Interviewer: Which residue stands out at this site?

Designer: A helical arginine on the target, which the starting nanobody meets with acidic side chains, a hydrogen bond and an aromatic ring. The target is a TerB family tellurite resistance protein from Cryomorphaceae, or possibly one domain of it. All structures and outcomes here come from computation, and none is measured.

Interviewer: The target's sequence is: MEATLSKDTVALIDKLKSLVEKKGIVKDDVVKLLTELRPHFIEQKEPLITRVTRLTAEYIDDKGTFDINLLAEEDEEGNIDQDIDMNSEDSFNDVKENFLYLLDLFAHPENSVNKEELQRIKAIYLDRDMF

The starting nanobody is: QVQLVESGGGLAKPGGSLRLSCVATGTGFNIIFMGWYRQAPGKDRELVAEIFIGGTIKYADSVKGRFTISRDDAKNAVYLQMSDLKSEDTAVYYCNIEAVPPSSSRGLGRDYWGQGTRVTVSS

How do they fit together?

Designer: Numbering runs sequentially along each chain, with no antibody scheme. That arginine is the target's Arg51. With the target's Arg38, Arg54 and Lys122, it makes a positive surface for the binder's Glu50, Glu98 and Asp111. Nearby, the binder's Phe33, Phe52 and Thr56 gather around the target's Pro47, while framework residues Tyr37 and Trp113 lie against the target's Phe131.

Interviewer: Each step mutates the incumbent, the best binder so far. What comes of arginine 106 to threonine, in CDR3?

Designer: Predicted affinity is about the same. Arg106 only grazes the target's Thr35, as does threonine, so the long charged side chain seems to contribute little. The starting design remains the incumbent.

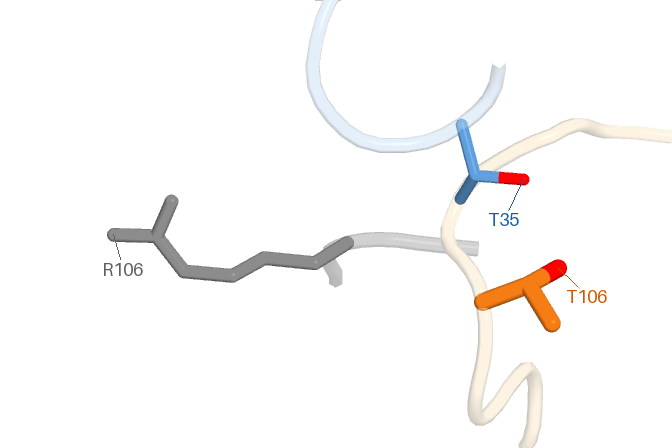
Arginine 106 to threonine near the target's Thr35, with the old binder laid onto the new pose; old side chains are gray, new ones orange and target residues blue. Here and below, any dashes link polar atoms that lie close in one sampled model; a bond that most other predictions lack is treated as absent in the text.

Interviewer: What about isoleucine 32 to leucine with phenylalanine 33 to tryptophan, both in CDR1?

Designer: Predicted affinity is far lower, and both are dropped. Ile32 brushes the target's Arg38, Ile42 and Thr50, while Phe33 rests on its Pro47 and Arg51. The variant has no reliable pose. Tryptophan may be too bulky, but either mutation could be responsible.

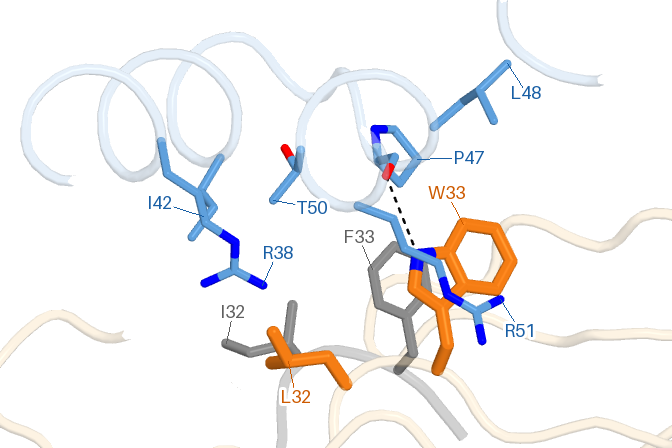
Isoleucine 32 to leucine and phenylalanine 33 to tryptophan, with the target's Arg38, Ile42, Pro47 and Arg51.

Interviewer: And glutamate 98 to aspartate, in CDR3?

Designer: There is no real change in predicted affinity, so glutamate stays. It forms salt bridges with the target's Arg38 and Arg54; aspartate keeps those and also reaches Arg51. Among these flexible arginines, the negative charge probably matters more than side-chain length.

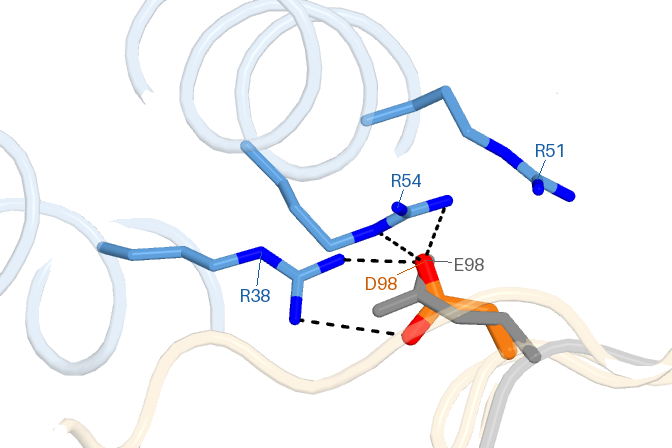
Glutamate 98 to aspartate among the target's Arg38, Arg51 and Arg54.

Interviewer: How does phenylalanine 33 to glutamine do, with lysine 58 to serine in CDR2?

Designer: The pair has much lower predicted affinity and is set aside. The variant cannot be placed with confidence. Lys58 only skims the target's Gln119, which makes the loss of the ring against the target's Pro47 and Arg51 the likelier cause, though this step cannot separate them.

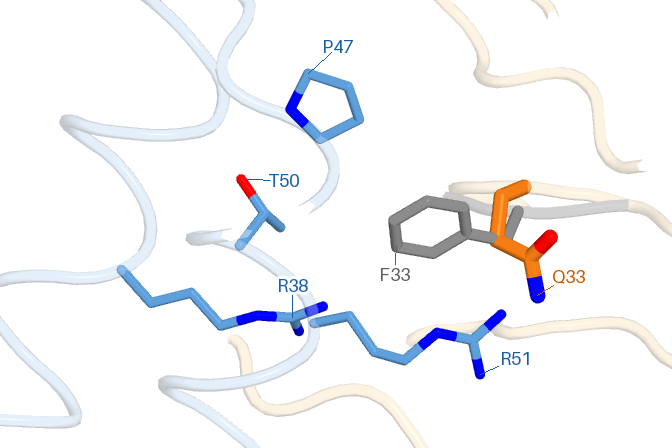
Phenylalanine 33 to glutamine, laid onto the earlier pose, with the target's Arg38, Pro47, Thr50 and Arg51.

Interviewer: What does phenylalanine 33 to leucine do alone?

Designer: It leaves predicted affinity far lower, with no dependable pose, so Phe33 stays. Leucine is hydrophobic too, but it lacks a flat aromatic face, which suits both a proline ring and an arginine side chain. That may be what the target's Pro47 and Arg51 need.

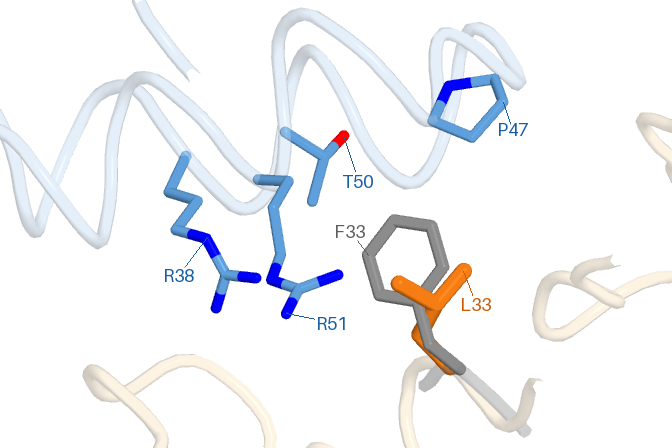
Phenylalanine 33 to leucine beside the target's Arg38, Pro47, Thr50 and Arg51.

Interviewer: What happens with arginine 106 to proline?

Designer: Predicted affinity is higher, and this becomes the incumbent. Where arginine merely grazes the target's Thr35, proline sits against its Pro39. Threonine also removes the charge, without benefit, so the gain plausibly comes from that nonpolar contact or from proline stiffening the loop.

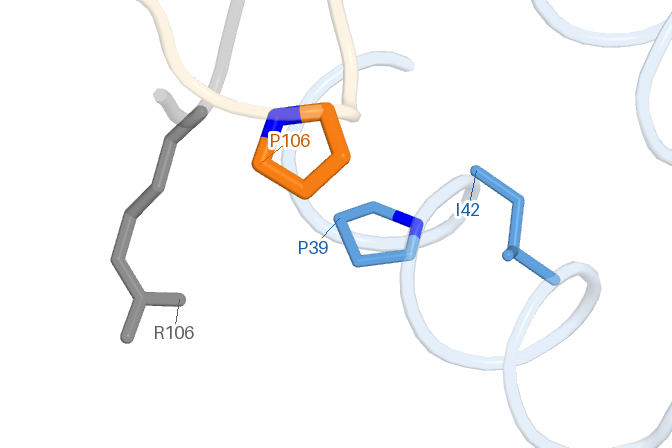
Arginine 106 to proline by the target's Pro39 and Ile42, with the old binder laid onto the new pose.

Interviewer: And threonine 56 to valine, in CDR2?

Designer: Predicted affinity holds level, and the incumbent keeps threonine. Both residues lean on the target's Pro47. They have nearly the same shape, and trading a hydroxyl for a methyl seems to matter little here.

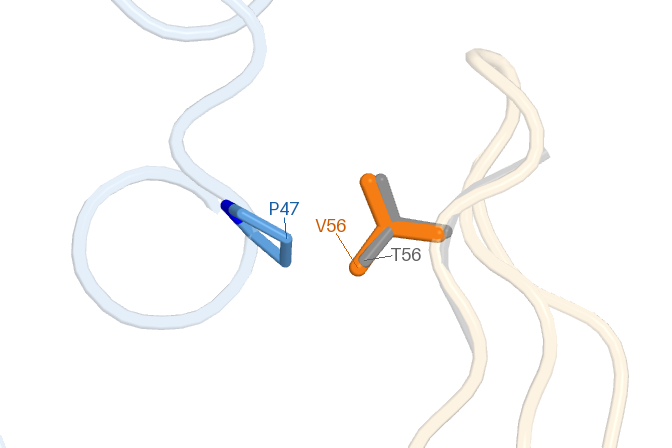
Threonine 56 to valine next to the target's Pro47.

Interviewer: What about glutamate 50 to glutamine in CDR2, with glycine 107 to aspartate in CDR3?

Designer: Together they give far lower predicted affinity, and neither is kept. No trustworthy pose emerges. Glu50 forms salt bridges with the target's Arg51 and Lys122, which neutral glutamine cannot do. Gly107 passes lightly over the target's Thr35, Arg38 and Pro39, where a side chain might crowd the helix or strain the loop. Either could explain the result.

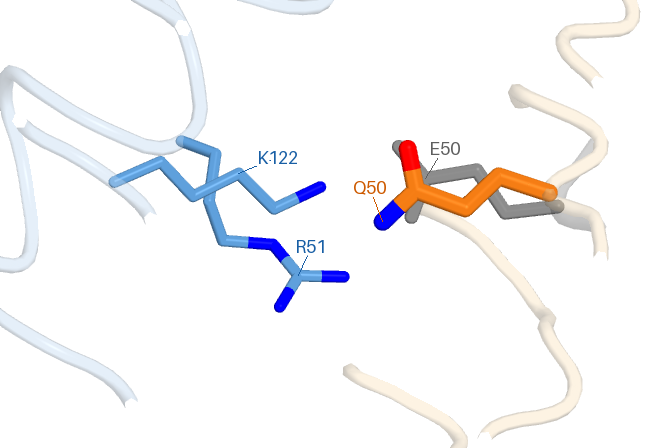
Glutamate 50 to glutamine, laid onto the earlier pose, with the target's Arg51 and Lys122.

Interviewer: How does phenylalanine 33 to valine fare?

Designer: Predicted affinity is much lower, so the incumbent stands. The pose is uncertain, but short, branched valine presumably cannot span the target's Pro47 and Arg51 as the ring does. Like leucine, it suggests that hydrophobicity alone is insufficient.

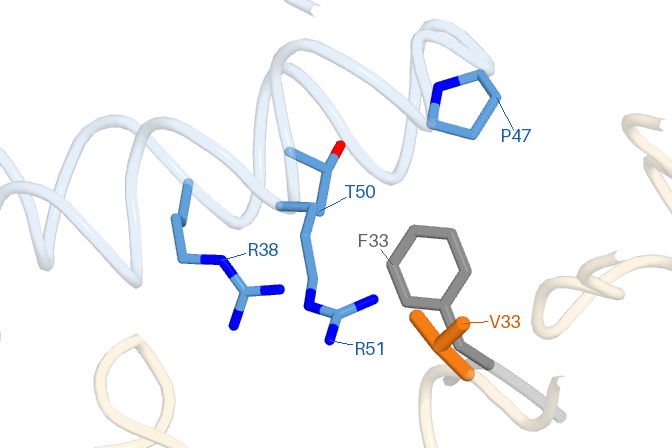
Phenylalanine 33 to valine near the target's Arg38, Pro47, Thr50 and Arg51.

Interviewer: And phenylalanine 33 to proline, with aspartate 111 to threonine in CDR3?

Designer: This variant is far lower in predicted affinity and is discarded. It has no convincing pose. Besides losing the aromatic ring, it gives up Asp111, which pairs with the target's Arg51 and Arg54 and touches its Phe131. Since other replacements of Phe33 are so costly alone, this says little about Asp111 itself.

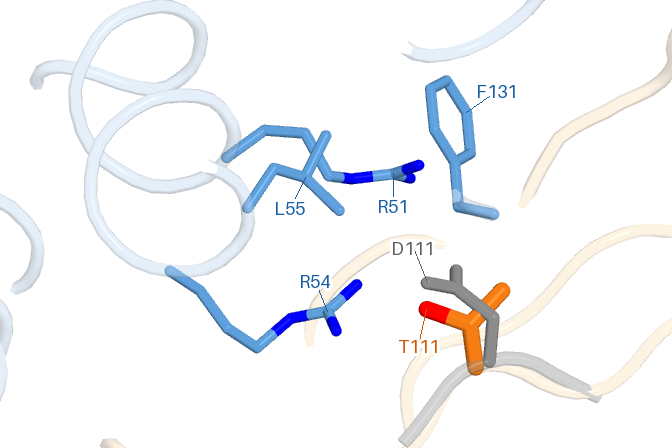
Aspartate 111 to threonine, laid onto the earlier pose, with the target's Arg51, Arg54, Leu55 and Phe131.

Interviewer: What comes of lysine 58 to leucine?

Designer: Higher predicted affinity, and a new incumbent carrying Leu58 and Pro106. Lysine hardly reaches the target's Gln119, whereas leucine settles against its Pro47 and Leu48. The binder's Phe33 also picks up the target's Thr50. A hydrophobic side chain appears to extend the cover over this nonpolar patch.

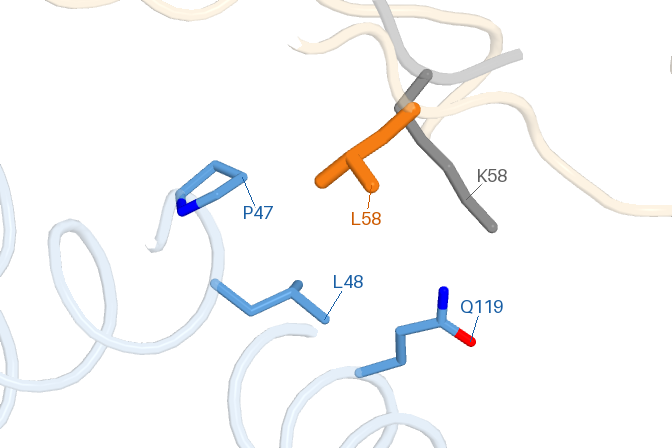
Lysine 58 to leucine, with the target's Pro47, Leu48 and Gln119.

Interviewer: What about isoleucine 32 to leucine with leucine 58 to aspartate?

Designer: Predicted affinity ends up far lower, and both are rejected. There is no secure pose to inspect. Aspartate would put a charge where Leu58 meets the target's Pro47 and Leu48, which is usually unfavorable. But leucine also alters the branching at position 32, so the cause is unresolved.

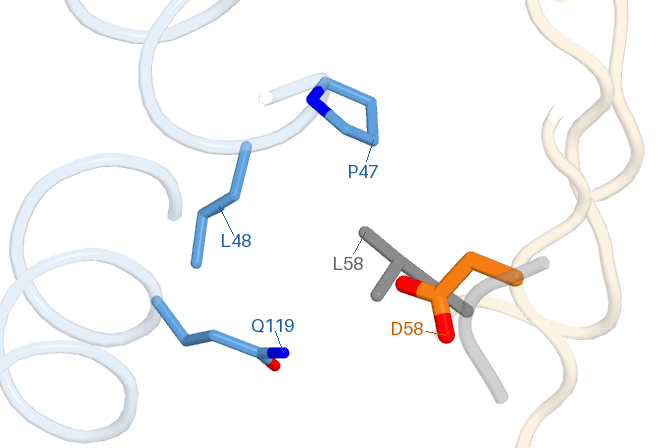
Leucine 58 to aspartate, with the target's Pro47, Leu48 and Gln119.

Interviewer: And glycine 54 to asparagine, in CDR2?

Designer: Predicted affinity is essentially unchanged, so glycine remains. It has no consistent contact with the target, while asparagine rests against the target's Lys45. Touching a flexible lysine in a loop may simply be worth little.

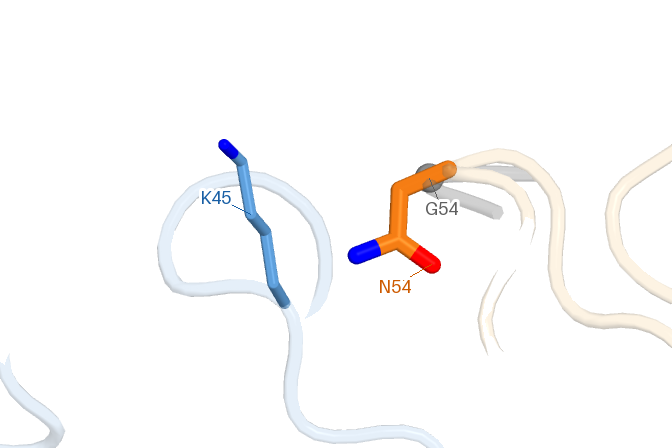
Glycine 54 to asparagine beside the target's Lys45.

Interviewer: How about phenylalanine 33 to proline, with phenylalanine 52 to tryptophan in CDR2?

Designer: Much lower predicted affinity results, and the incumbent keeps both phenylalanines. The variant's placement is unreliable. Phe52 nestles among the target's Ile42, Lys45, Glu46, Pro47 and Thr50, where a larger ring might not fit. However, removing Phe33 from the target's Pro47, Thr50 and Arg51 could account for everything.

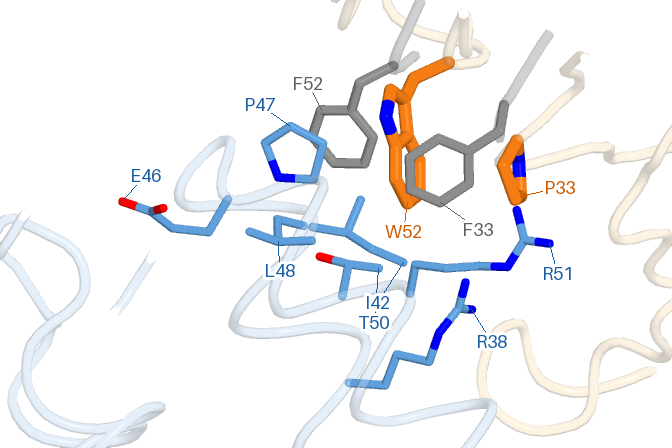
Phenylalanine 33 to proline and phenylalanine 52 to tryptophan, with the target's Ile42, Glu46, Pro47, Thr50 and Arg51.

Interviewer: What happens with threonine 56 to valine plus leucine 108 to valine in CDR3?

Designer: Predicted affinity is higher, and both join the incumbent. Val56 lies on the target's Pro47 just as threonine does. Leu108 has a backbone hydrogen bond to the target's Arg38, whereas Val108 only brushes its Thr35, Arg38 and Arg54. These contacts don't explain the gain. Val56 alone makes no difference earlier, which hints at Val108, but that comparison lacks Leu58, so the credit stays with the pair.

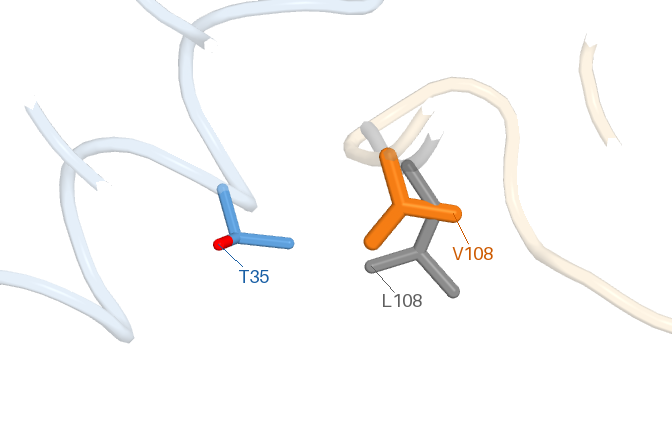
Leucine 108 to valine near the target's Thr35.

Interviewer: And glutamate 50 to tyrosine with glycine 107 to tyrosine?

Designer: Predicted affinity is far lower, and neither carries forward. No pose is credible. Glu50's salt bridges to the target's Arg51 and Lys122 are no longer possible, and a large ring replaces glycine close to the target's Thr35, Arg38 and Pro39. These positions again change together, so lost charge and crowding cannot be told apart.

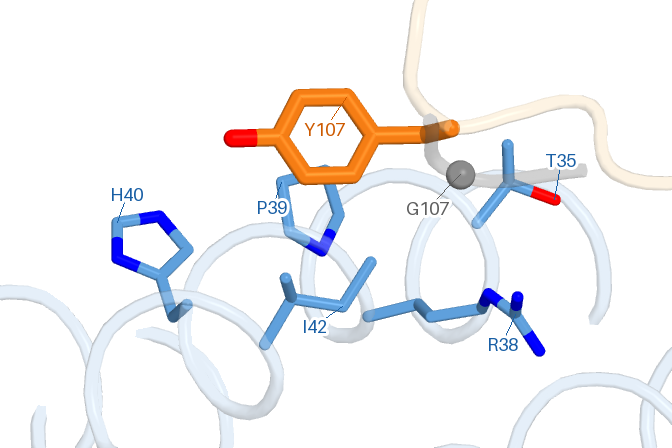
Glycine 107 to tyrosine, laid onto the earlier pose, with the target's Thr35, Arg38, Pro39, His40 and Ile42.

Interviewer: What about isoleucine 32 to leucine with proline 106 to isoleucine?

Designer: The incumbent stays, as predicted affinity is much lower. Ile106 still meets the target's Pro39 but lacks the backbone hydrogen bond that Pro106 now makes to its Arg38. Leu32 brushes the target's Arg38 and Ile42 but no longer Thr50.

Farther away, the binder's Tyr37 loses the target's Lys122 and Phe131, and Phe52 loses the target's Lys45. The binder's Asp111 also comes near the target's Glu58, a like charge. The whole binder seems to shift, though either mutation could be the cause.

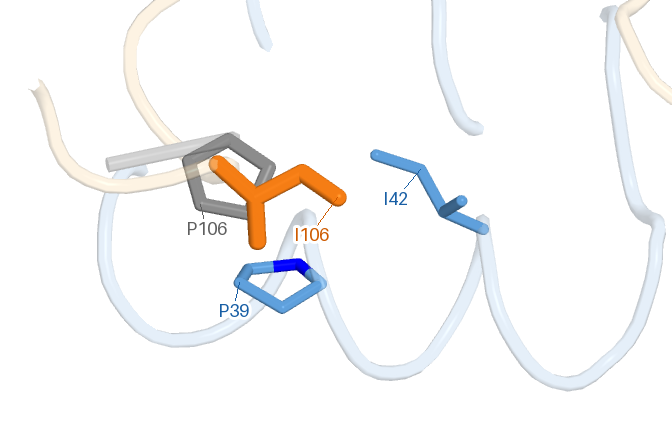
Proline 106 to isoleucine beside the target's Pro39 and Ile42.

Interviewer: Which design comes out best overall?

Designer: The one with Val56, Leu58, Pro106 and Val108. Its predicted affinity is far higher than the starting design's, and its modelled interface is confident. Its sequence is: QVQLVESGGGLAKPGGSLRLSCVATGTGFNIIFMGWYRQAPGKDRELVAEIFIGGVILYADSVKGRFTISRDDAKNAVYLQMSDLKSEDTAVYYCNIEAVPPSSSPGVGRDYWGQGTRVTVSS

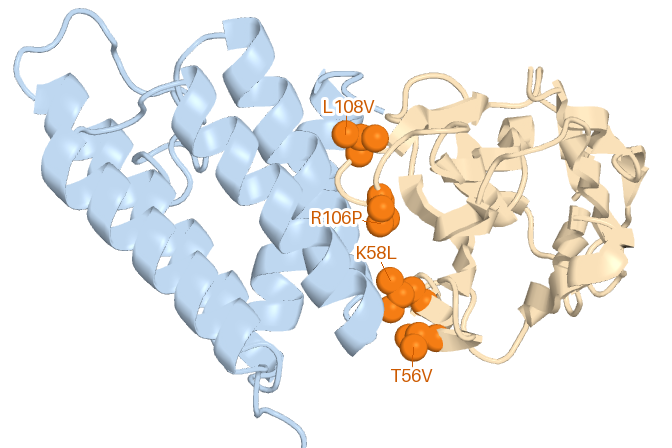
The whole final complex, with the target pale blue, the binder pale orange and side chains that differ from the start as orange spheres.

Interviewer: So what does this target want from a binder?

Designer: The predictions favor nonpolar cover around the target's Pro47, with acidic residues facing the basic surface beside it. The clearest preference is phenylalanine at binder position 33, supported by Phe52 and a leucine at 58. The binder's Glu50, Glu98 and Asp111 supply the salt bridges, and aspartate serves equally at 98.

In CDR3, they favor proline at 106 against the target's Pro39, and valine at 108 when paired with valine at 56. The framework's Tyr37 and Trp113 cover the target's Leu126 and Phe131, though no step probes them.

Above all, they argue against smaller aliphatic residues at binder position 33. Leucine at 32, aspartate at 58, tryptophan at 52, loss of the acid at 50 or 111, and side chains at 107 also deserve caution, although each appears only alongside another mutation.